Side-chain replacements in a minibinder against a Kingella winged helix protein

The target is a winged helix-turn-helix domain-containing protein from Kingella negevensis.

Target sequence: MESKLSPQNQEILAILQSGKPLTVYEMHIMGINGATARIRELRDMGYNIVSNKRKHINKHGRAVTTVIYTLGA

Starting binder sequence: SIIAEYKEIKIDAKQILIGKITSEKALDIILDDLFDIQNIILYFIEQIEAKSPSSRSKEEKENLAQLKEAKSEIDIYIPIFERILKERFGQ

The predicted pose of the binder on its target:
Amino acid sequence: MESKLSPQNQEILAILQSGKPLTVYEMHIMGINGATARIRELRDMGYNIVSNKRKHINKHGRAVTTVIYTLGA
Amino acid sequence: SIIAEYKEIKIDAKQILIGKITSEKALDIILDDLFDIQNIILYFIEQIEAKSPSSRSKEEKENLAQLKEAKSEIDIYIPIFERILKERFGQ
């Protein structure tokens, strides 16, 4: 039975609770291991983490989709 | 590692493909995960390919091959899951 957040989950949650959006790339730069697993763990704990998608063309002309995570109401 | 993270995502993707996971929420999540890992993989490919082939370390050469294989698999998965979401759930 886990009753408290890991240090990496605490770091992600603190940023999201401040109202700041996060991408997995940003979590990777922060040194977060397995960022997709961390998002799932927080959702399993009941946090309403919402994903939004932004489609754009990167600097090499490739169409890419970026997932942006925020904490919802 | 990024390749290890992709392999865990791939396990879930395969469960969806064989029909063991069918929920719209699971499909939405796997597609988010695939876009996320694709972007990181593209970043690492770019970093390695910015070096001339002769200046790449043994580890970089091995990683590049694995990253490119993962990229080609992800390029196949994403359209499949987008089609499933559209056809089954109207997305």
């Amino acid at each position: 039975m886990e009753s408290k957040l890991s240090p990496q989950n605490q770091e992600i949650l603190a940023i999201l609770q401040s109202g700041k959006p996060l991408t997995v790339y940003e979590m990777h730069i922060m040194g977060i291991n397995g960022a997709t697993a961390r998002i799932r763990e927080l959702r399993d704990m009941g946090y309403n983490i919402v994903s939004n998608k932004r489609k754009h063309i990167n600097k090499h002309g490739r169409a890419v989709t970026t997932v942006i995570y925020t904490l919802g109401a | 590692s990024i390749i290890a993270e992709y392999k865990e995502i791939k396990i879930d993707a395969k469960q969806i493909l064989i029909g063991k996971i069918t929920s719209e929420k699971a499909l939405d999540i796997i597609l988010d995960d695939l876009f996320d890992i694709q972007n990181i993989i593209l970043y690492f490919i770019e970093q390695i390919e910015a070096k001339s082939p002769s200046s790449r370390s043994k580890e970089e050469k091995e990683n590049l091959a694995q990253l490119k294989e993962a990229k080609s698999e992800i390029d196949i998965y994403i359209p499949i899951f987008e089609r499933i979401l559209k056809e089954r759930f109207g997305q």

All structures and binding changes described here are computed predictions, not laboratory measurements.

The first mutant, I9V with F35M, is built from the starting design, our incumbent until something outperforms it. It is predicted to be much the weaker binder. Ile9, in the binder's first helix, grazes target Thr36, while Phe35, in the second, lies against target Lys53 and Thr65. The mutant cannot be placed reliably on the target. Losing the flat aromatic surface may matter, but either replacement could be responsible.

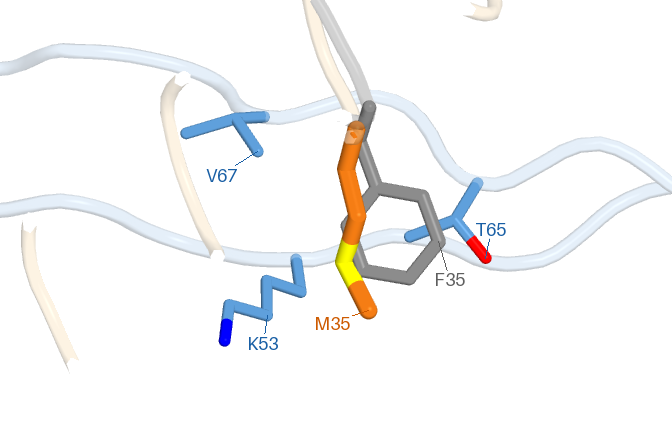
F35M beside target Lys53, Thr65 and Val67, with the old side chain gray, the new one orange and target residues blue. Here and below, any dashes link polar atoms that lie close in one sampled model; some don't hold up in repeat predictions, and the text doesn't count them.

The computed effect of Q38K with E46S on binding is detrimental. Both lie in the second helix. Glu46 forms a salt bridge with target Lys59 and both packs against and hydrogen-bonds to target His60; the short, uncharged serine only brushes that histidine. Lys38 loses the glutamine's faint contact with target Arg62, and binder Leu42 also leaves that arginine. A looser hold on this basic region plausibly explains the decline.

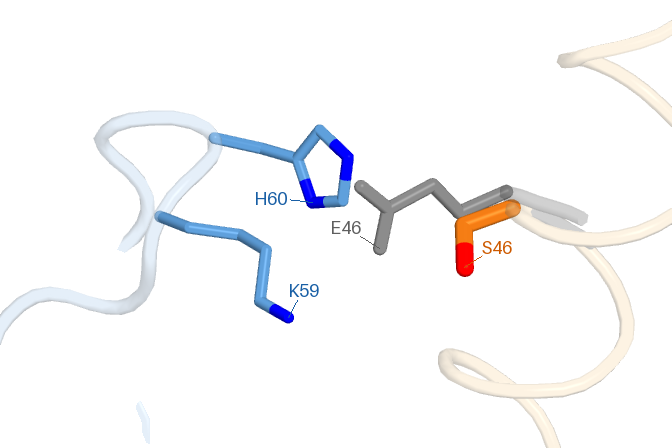
E46S with target Lys59 and His60.

Carrying E5H and N39F, the binder is expected to attach about as firmly as before. In the first helix, His5 keeps a hydrogen bond to target Thr36 but gives up the glutamate's contacts with Gly34 and the Thr36 backbone. In the second, Phe39 trades a hydrogen bond to the backbone of target Thr65 for packing against Val24 and Tyr25. Binder Glu46 and Glu49 gain salt bridges to target Arg62, so gains may offset losses. A tie leaves the incumbent in place.

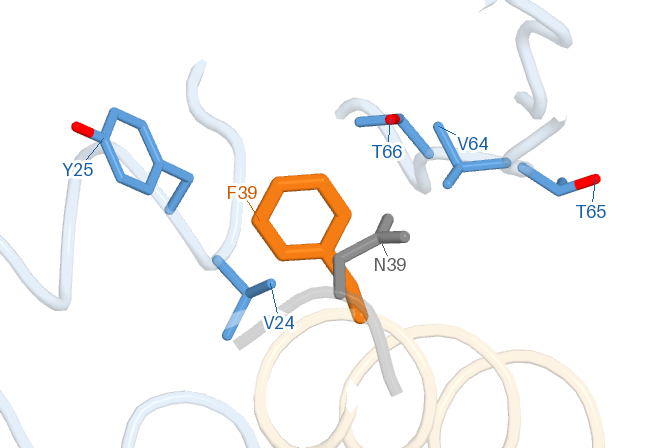
N39F among target Val24, Tyr25, Val64, Thr65 and Thr66.

The D32E, D33L mutant is predicted to bind less avidly than the incumbent. Asp32, in the second helix, pairs with target Lys53 and hydrogen-bonds to Ser51. The longer glutamate keeps Ser51 but exchanges Lys53 for target Arg43 and Tyr69. Leu33 rests on target Thr36, which the aspartate only grazed. Farther along, binder Glu46 loses target His60, suggesting that new local contacts can come at the expense of fit elsewhere.

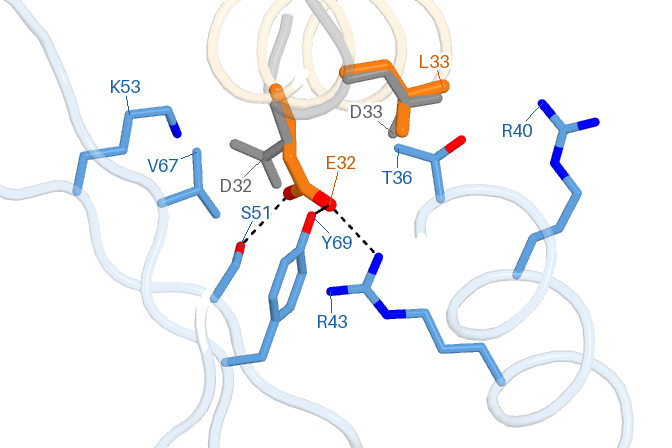
D32E and D33L with target Thr36, Arg43, Ser51, Lys53 and Tyr69.

For E46T with K71D, the predicted verdict is neutral. Thr46 still packs against target His60 but loses the hydrogen bond to it and the salt bridge to Lys59. In the third helix, Asp71 turns a close approach of like charges into a salt bridge with target Arg62. One electrostatic gain may be paying for one loss.

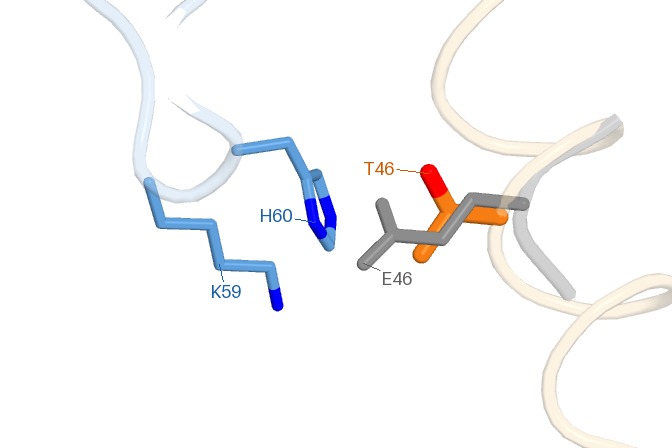
E46T with target Lys59 and His60.

Relative to the incumbent, L42E with A50D makes the modelled interaction neither stronger nor weaker. Leu42, in the second helix, packs against target Arg62, whereas glutamate only skims target Asn58, Arg62 and Val64. Binder position 50 makes no lasting contact with either side chain. The leucine's packing thus appears dispensable.

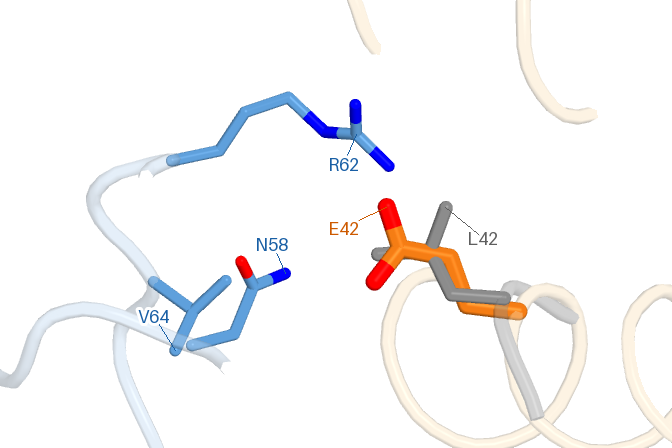
L42E near target Asn58, Arg62 and Val64.

Built from the same incumbent, the I2Q, E5T mutant is computed to be the weaker binder. Both replacements are near the start of the first helix. Gln2 gains only a glancing contact with target Asn33. Thr5, probably too short to reach as the glutamate does, loses the packing against target Gly34 and the hydrogen bonds to Thr36.

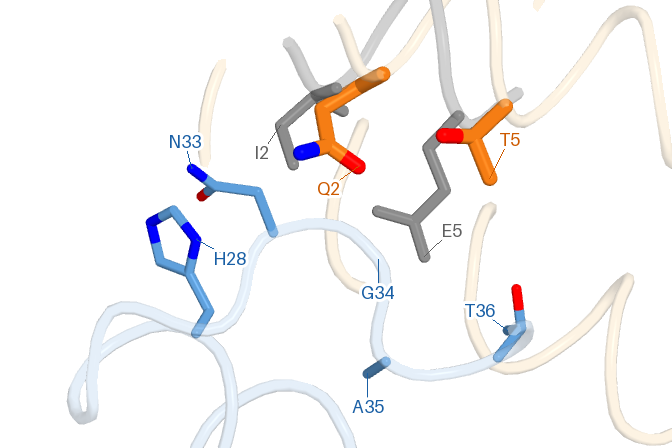
E5T and I2Q with target Asn33, Gly34 and Thr36.

The predicted effect of F35K with Y43F is severely detrimental. F35K puts a positive charge where a ring lay against target Lys53. Y43F, also in the second helix, removes only the hydroxyl from a ring that rests on target Tyr25. Chemistry makes the lysine the likelier culprit, but the mutant yields no trustworthy complex in which to check this.

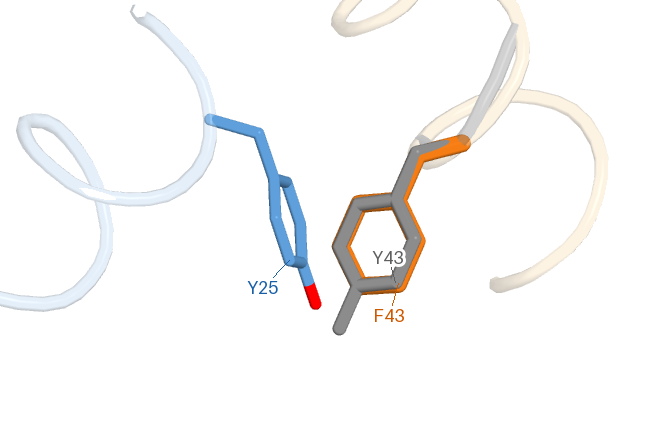
Y43F beside target Tyr25, with the mutant laid onto the incumbent's pose.

Carrying I2H and I9D, the binder is expected to attach far less firmly. Neither residue holds a target contact in the mutant, and Ile9 had only a marginal one, so direct contacts explain little. Binder Glu5 does lose contacts with target Gly34 and Thr36. A charge in place of hydrophobic Ile9 might disturb how the first helix sits.

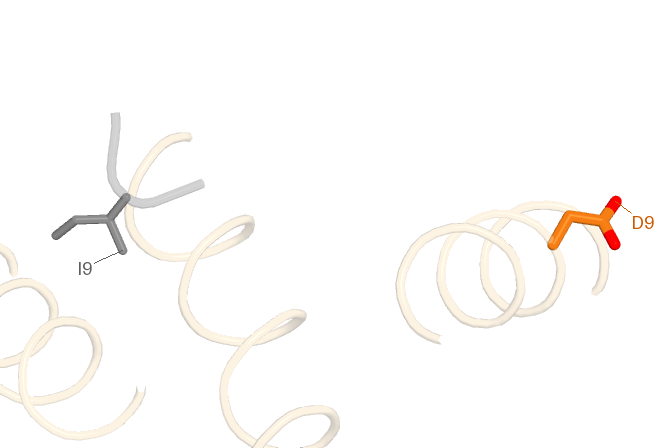
I9D with the old binder laid onto the new pose and no target residue near enough to draw.

The E5I, L42W mutant is predicted to bind far less avidly than the incumbent. An isoleucine side chain cannot supply Glu5's hydrogen bonds to target Thr36, and tryptophan needs much more room than Leu42 occupies against target Arg62. With no dependable binding geometry, lost polarity and crowding both remain possible causes.

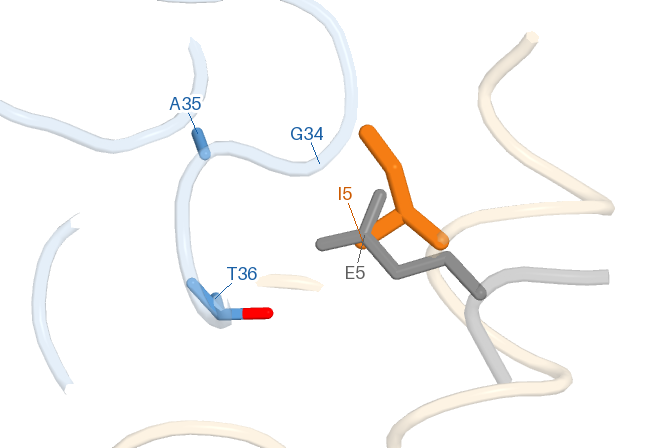
E5I with target Gly34, Ala35 and Thr36.

For N39L with Y43G, the computed verdict is a loss. Leu39 lies against target Val64 and Thr66 but forfeits the asparagine's hydrogen bond to the Thr65 backbone. Gly43 leaves nothing to cover target Tyr25. Glycine also tends to destabilize helices, so the cost may involve both the interface and the binder's fold.

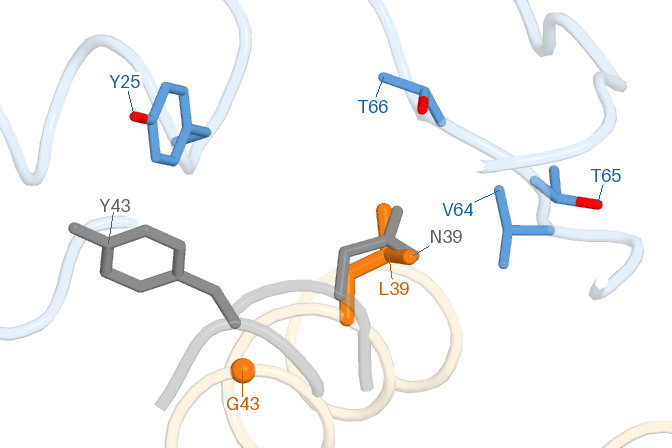
N39L and Y43G with target Tyr25, Val64, Thr65 and Thr66.

Relative to the incumbent, F35Y with D75E leaves the predicted interaction about as strong. Tyr35 preserves the packing against target Lys53 and Thr65 and adds Val67. In the third helix, Glu75 keeps the salt bridge to target Arg62 and packs against it, while binder Leu42 loses that contact. Set beside the methionine and lysine mutants, this suggests that position 35 prefers an aromatic ring.

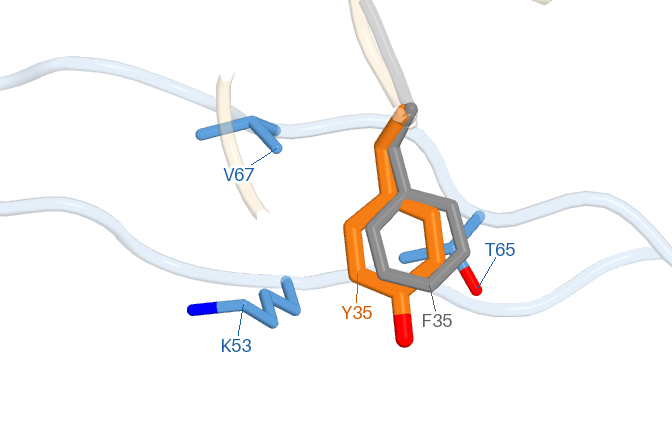
F35Y against target Lys53, Thr65 and Val67.

The mutant combining D32Y and E46W is modelled as much the weaker binder. These acids, far apart on the second helix, pair with target Lys53 and Lys59 respectively. Bulky neutral rings can form neither salt bridge, which may be why no convincing bound arrangement emerges, although their separate costs are unknown.

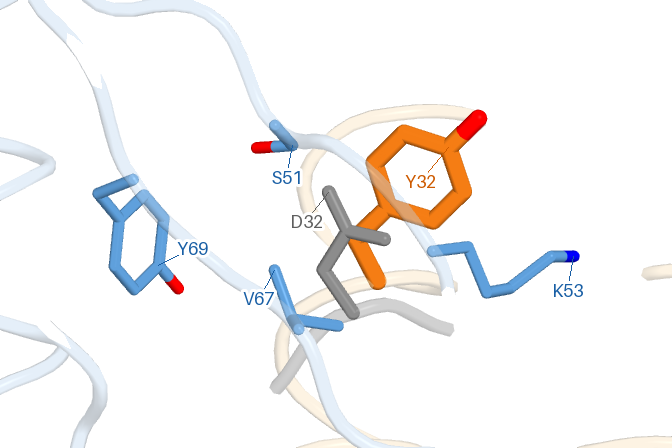
D32Y with target Ser51, Lys53, Val67 and Tyr69.

The expected effect of F35Y with D36N on binding is neutral. Tyr35 packs as it did before. Asp36, midway along the second helix, nestles among target Val24, Thr36, Val67 and Tyr69 and hydrogen-bonds to the tyrosine. Asparagine retains that bond and the valine contacts, so size and hydrogen bonding seem to matter more here than charge. Binder Glu82 also gains a salt bridge to target Lys55, which could mask a small cost.

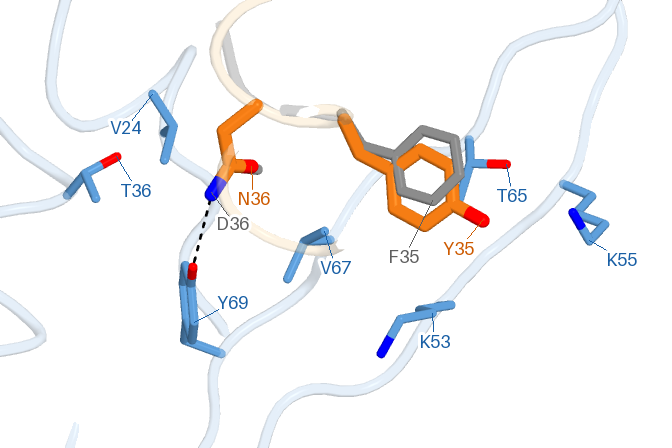
D36N and F35Y with target Val24, Lys53, Thr65, Val67 and Tyr69.

Carrying D36R and L42Y, the binder is predicted to attach far less firmly. Arginine is probably too long for the snug site beside target Val24 and Tyr69, and it brings positive charge to an already basic face. Tyr42 adds bulk where leucine met target Arg62. The mutant's placement is too uncertain to confirm either explanation.

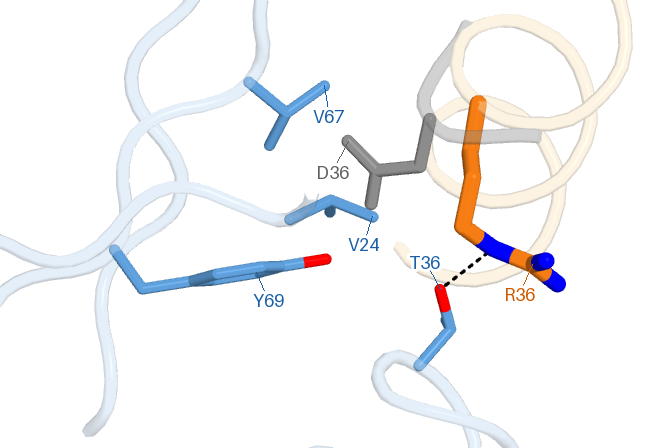
D36R with target Val24, Thr36, Val67 and Tyr69.

The D12E, I40L mutant is predicted to bind far more avidly than the incumbent. Asp12, in the first helix, has no stable partner on the target, but glutamate, one methylene longer, forms a salt bridge with target Arg40. In the second helix, Leu40 meets target Val24 and His28 just as isoleucine did, though its different branching may suit the surface or the helix better. The two contributions cannot be separated. Both replacements are carried forward in the new incumbent.

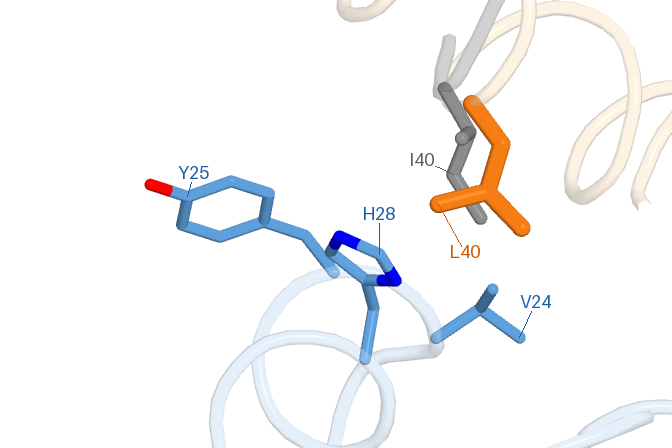
I40L with target Val24, Tyr25 and His28.

For I9L with K71L, the predicted verdict is a gain. Leu9 brushes target Arg40 instead of Thr36. Leu71 lightly meets target Arg62, whereas Lys71 has no persistent contact in the incumbent. Binder Glu5 shifts its hydrogen bonding from target Thr36 to the Gly34 backbone. Such small contact changes hardly explain the result; removing a positive charge near Arg62 and leucine's liking for helices may both help. This mutant becomes the incumbent.

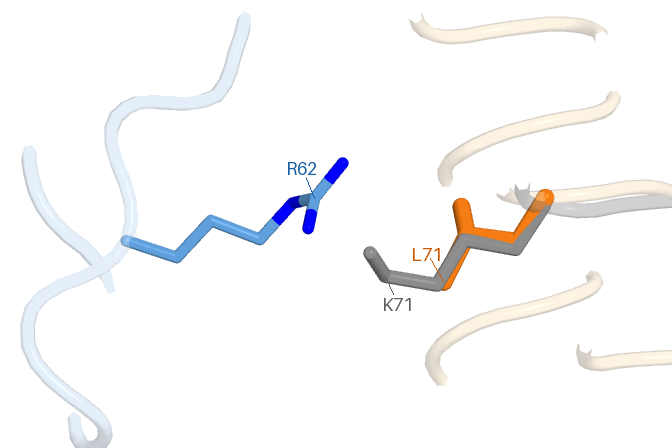
K71L beside target Arg62.

Relative to this incumbent, L9H with L40M makes the computed interaction neither stronger nor weaker. His9 hydrogen-bonds to target Thr36, and binder Glu5 returns to that threonine. Met40 covers target Val24 and His28 as leucine does. The added hydrogen bonds bring no net benefit, perhaps because polar groups must shed water to form them, and neither replacement is kept.

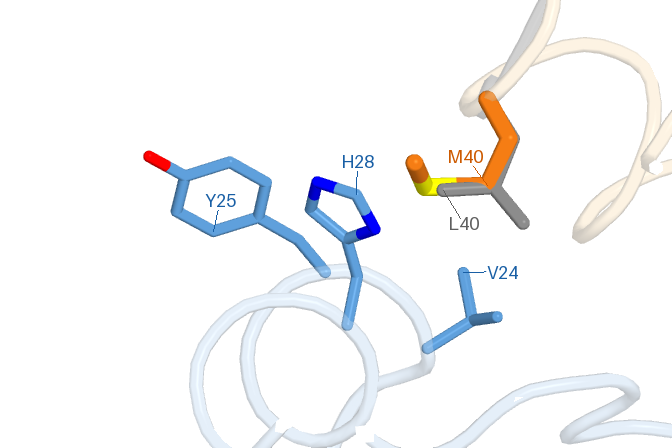
L40M with target Val24, Tyr25 and His28.

Built from that incumbent, the D33T, L71Q mutant is predicted to be the weaker binder. By this stage, binder Asp33 packs against target Thr36 and forms a salt bridge with target Arg40. Threonine preserves only the packing. Gln71 grazes target Arg62 much as leucine does, so the lost charge pair is the likelier cause, although binder Glu5 also loses its hydrogen bond to target Gly34.

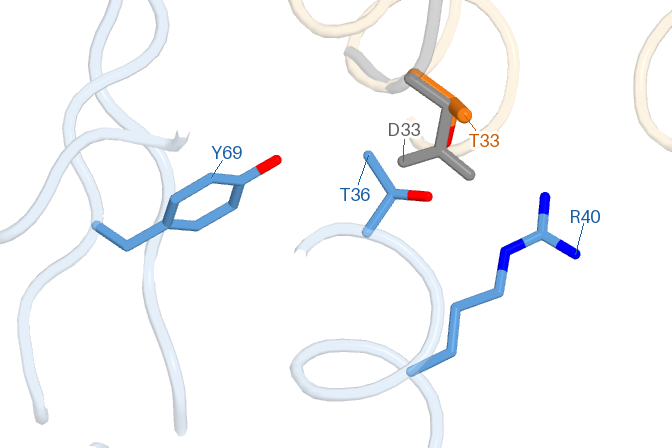
D33T with target Thr36, Arg40 and Tyr69.

The best design of the series carries I9L, D12E, I40L and K71L. Its interface is modelled with confidence, and it is predicted to bind far better than the starting design.

Final binder sequence: SIIAEYKELKIEAKQILIGKITSEKALDIILDDLFDIQNLILYFIEQIEAKSPSSRSKEEKENLAQLKEALSEIDIYIPIFERILKERFGQ

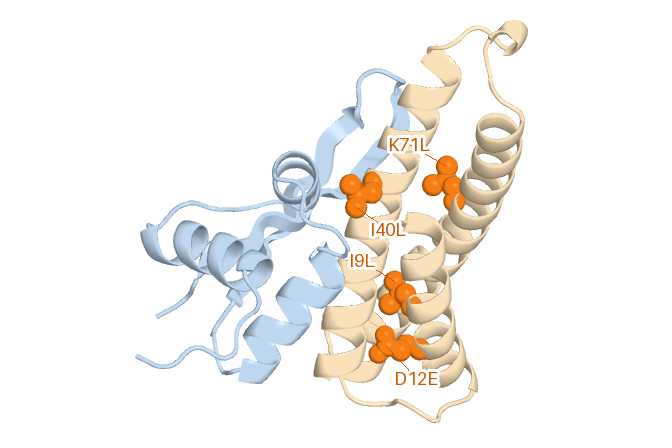
The whole final complex, with the target pale blue, the binder pale orange and side chains that differ from the start as orange spheres.

The predictions favor a binder that answers this target's basic residues with acids: Glu12 and Asp33 for target Arg40, Asp32 for Lys53, Glu46 for Lys59, and aspartate or glutamate at position 75 for Arg62. Reach appears to matter as well as charge, with glutamate favored at 12 and aspartate at 32. Because every mutant carries two replacements, these preferences at single positions remain inferences.

The binder's second helix carries most of the interface. There the predictions favor an aromatic ring at 35, a compact hydrogen-bonding residue at 36 for target Tyr69, leucine or methionine at 40 for target Val24 and His28, and a retained tyrosine at 43 for target Tyr25. On the other helices, they favor glutamate or histidine at 5, leucine or histidine at 9, and leucine at 71. They argue against bulky residues at 32, 36, 42 and 46, positive charge at 35 or 36, valine or aspartate at 9, glycine at 43, and removing a salt-bridging acid without compensation elsewhere.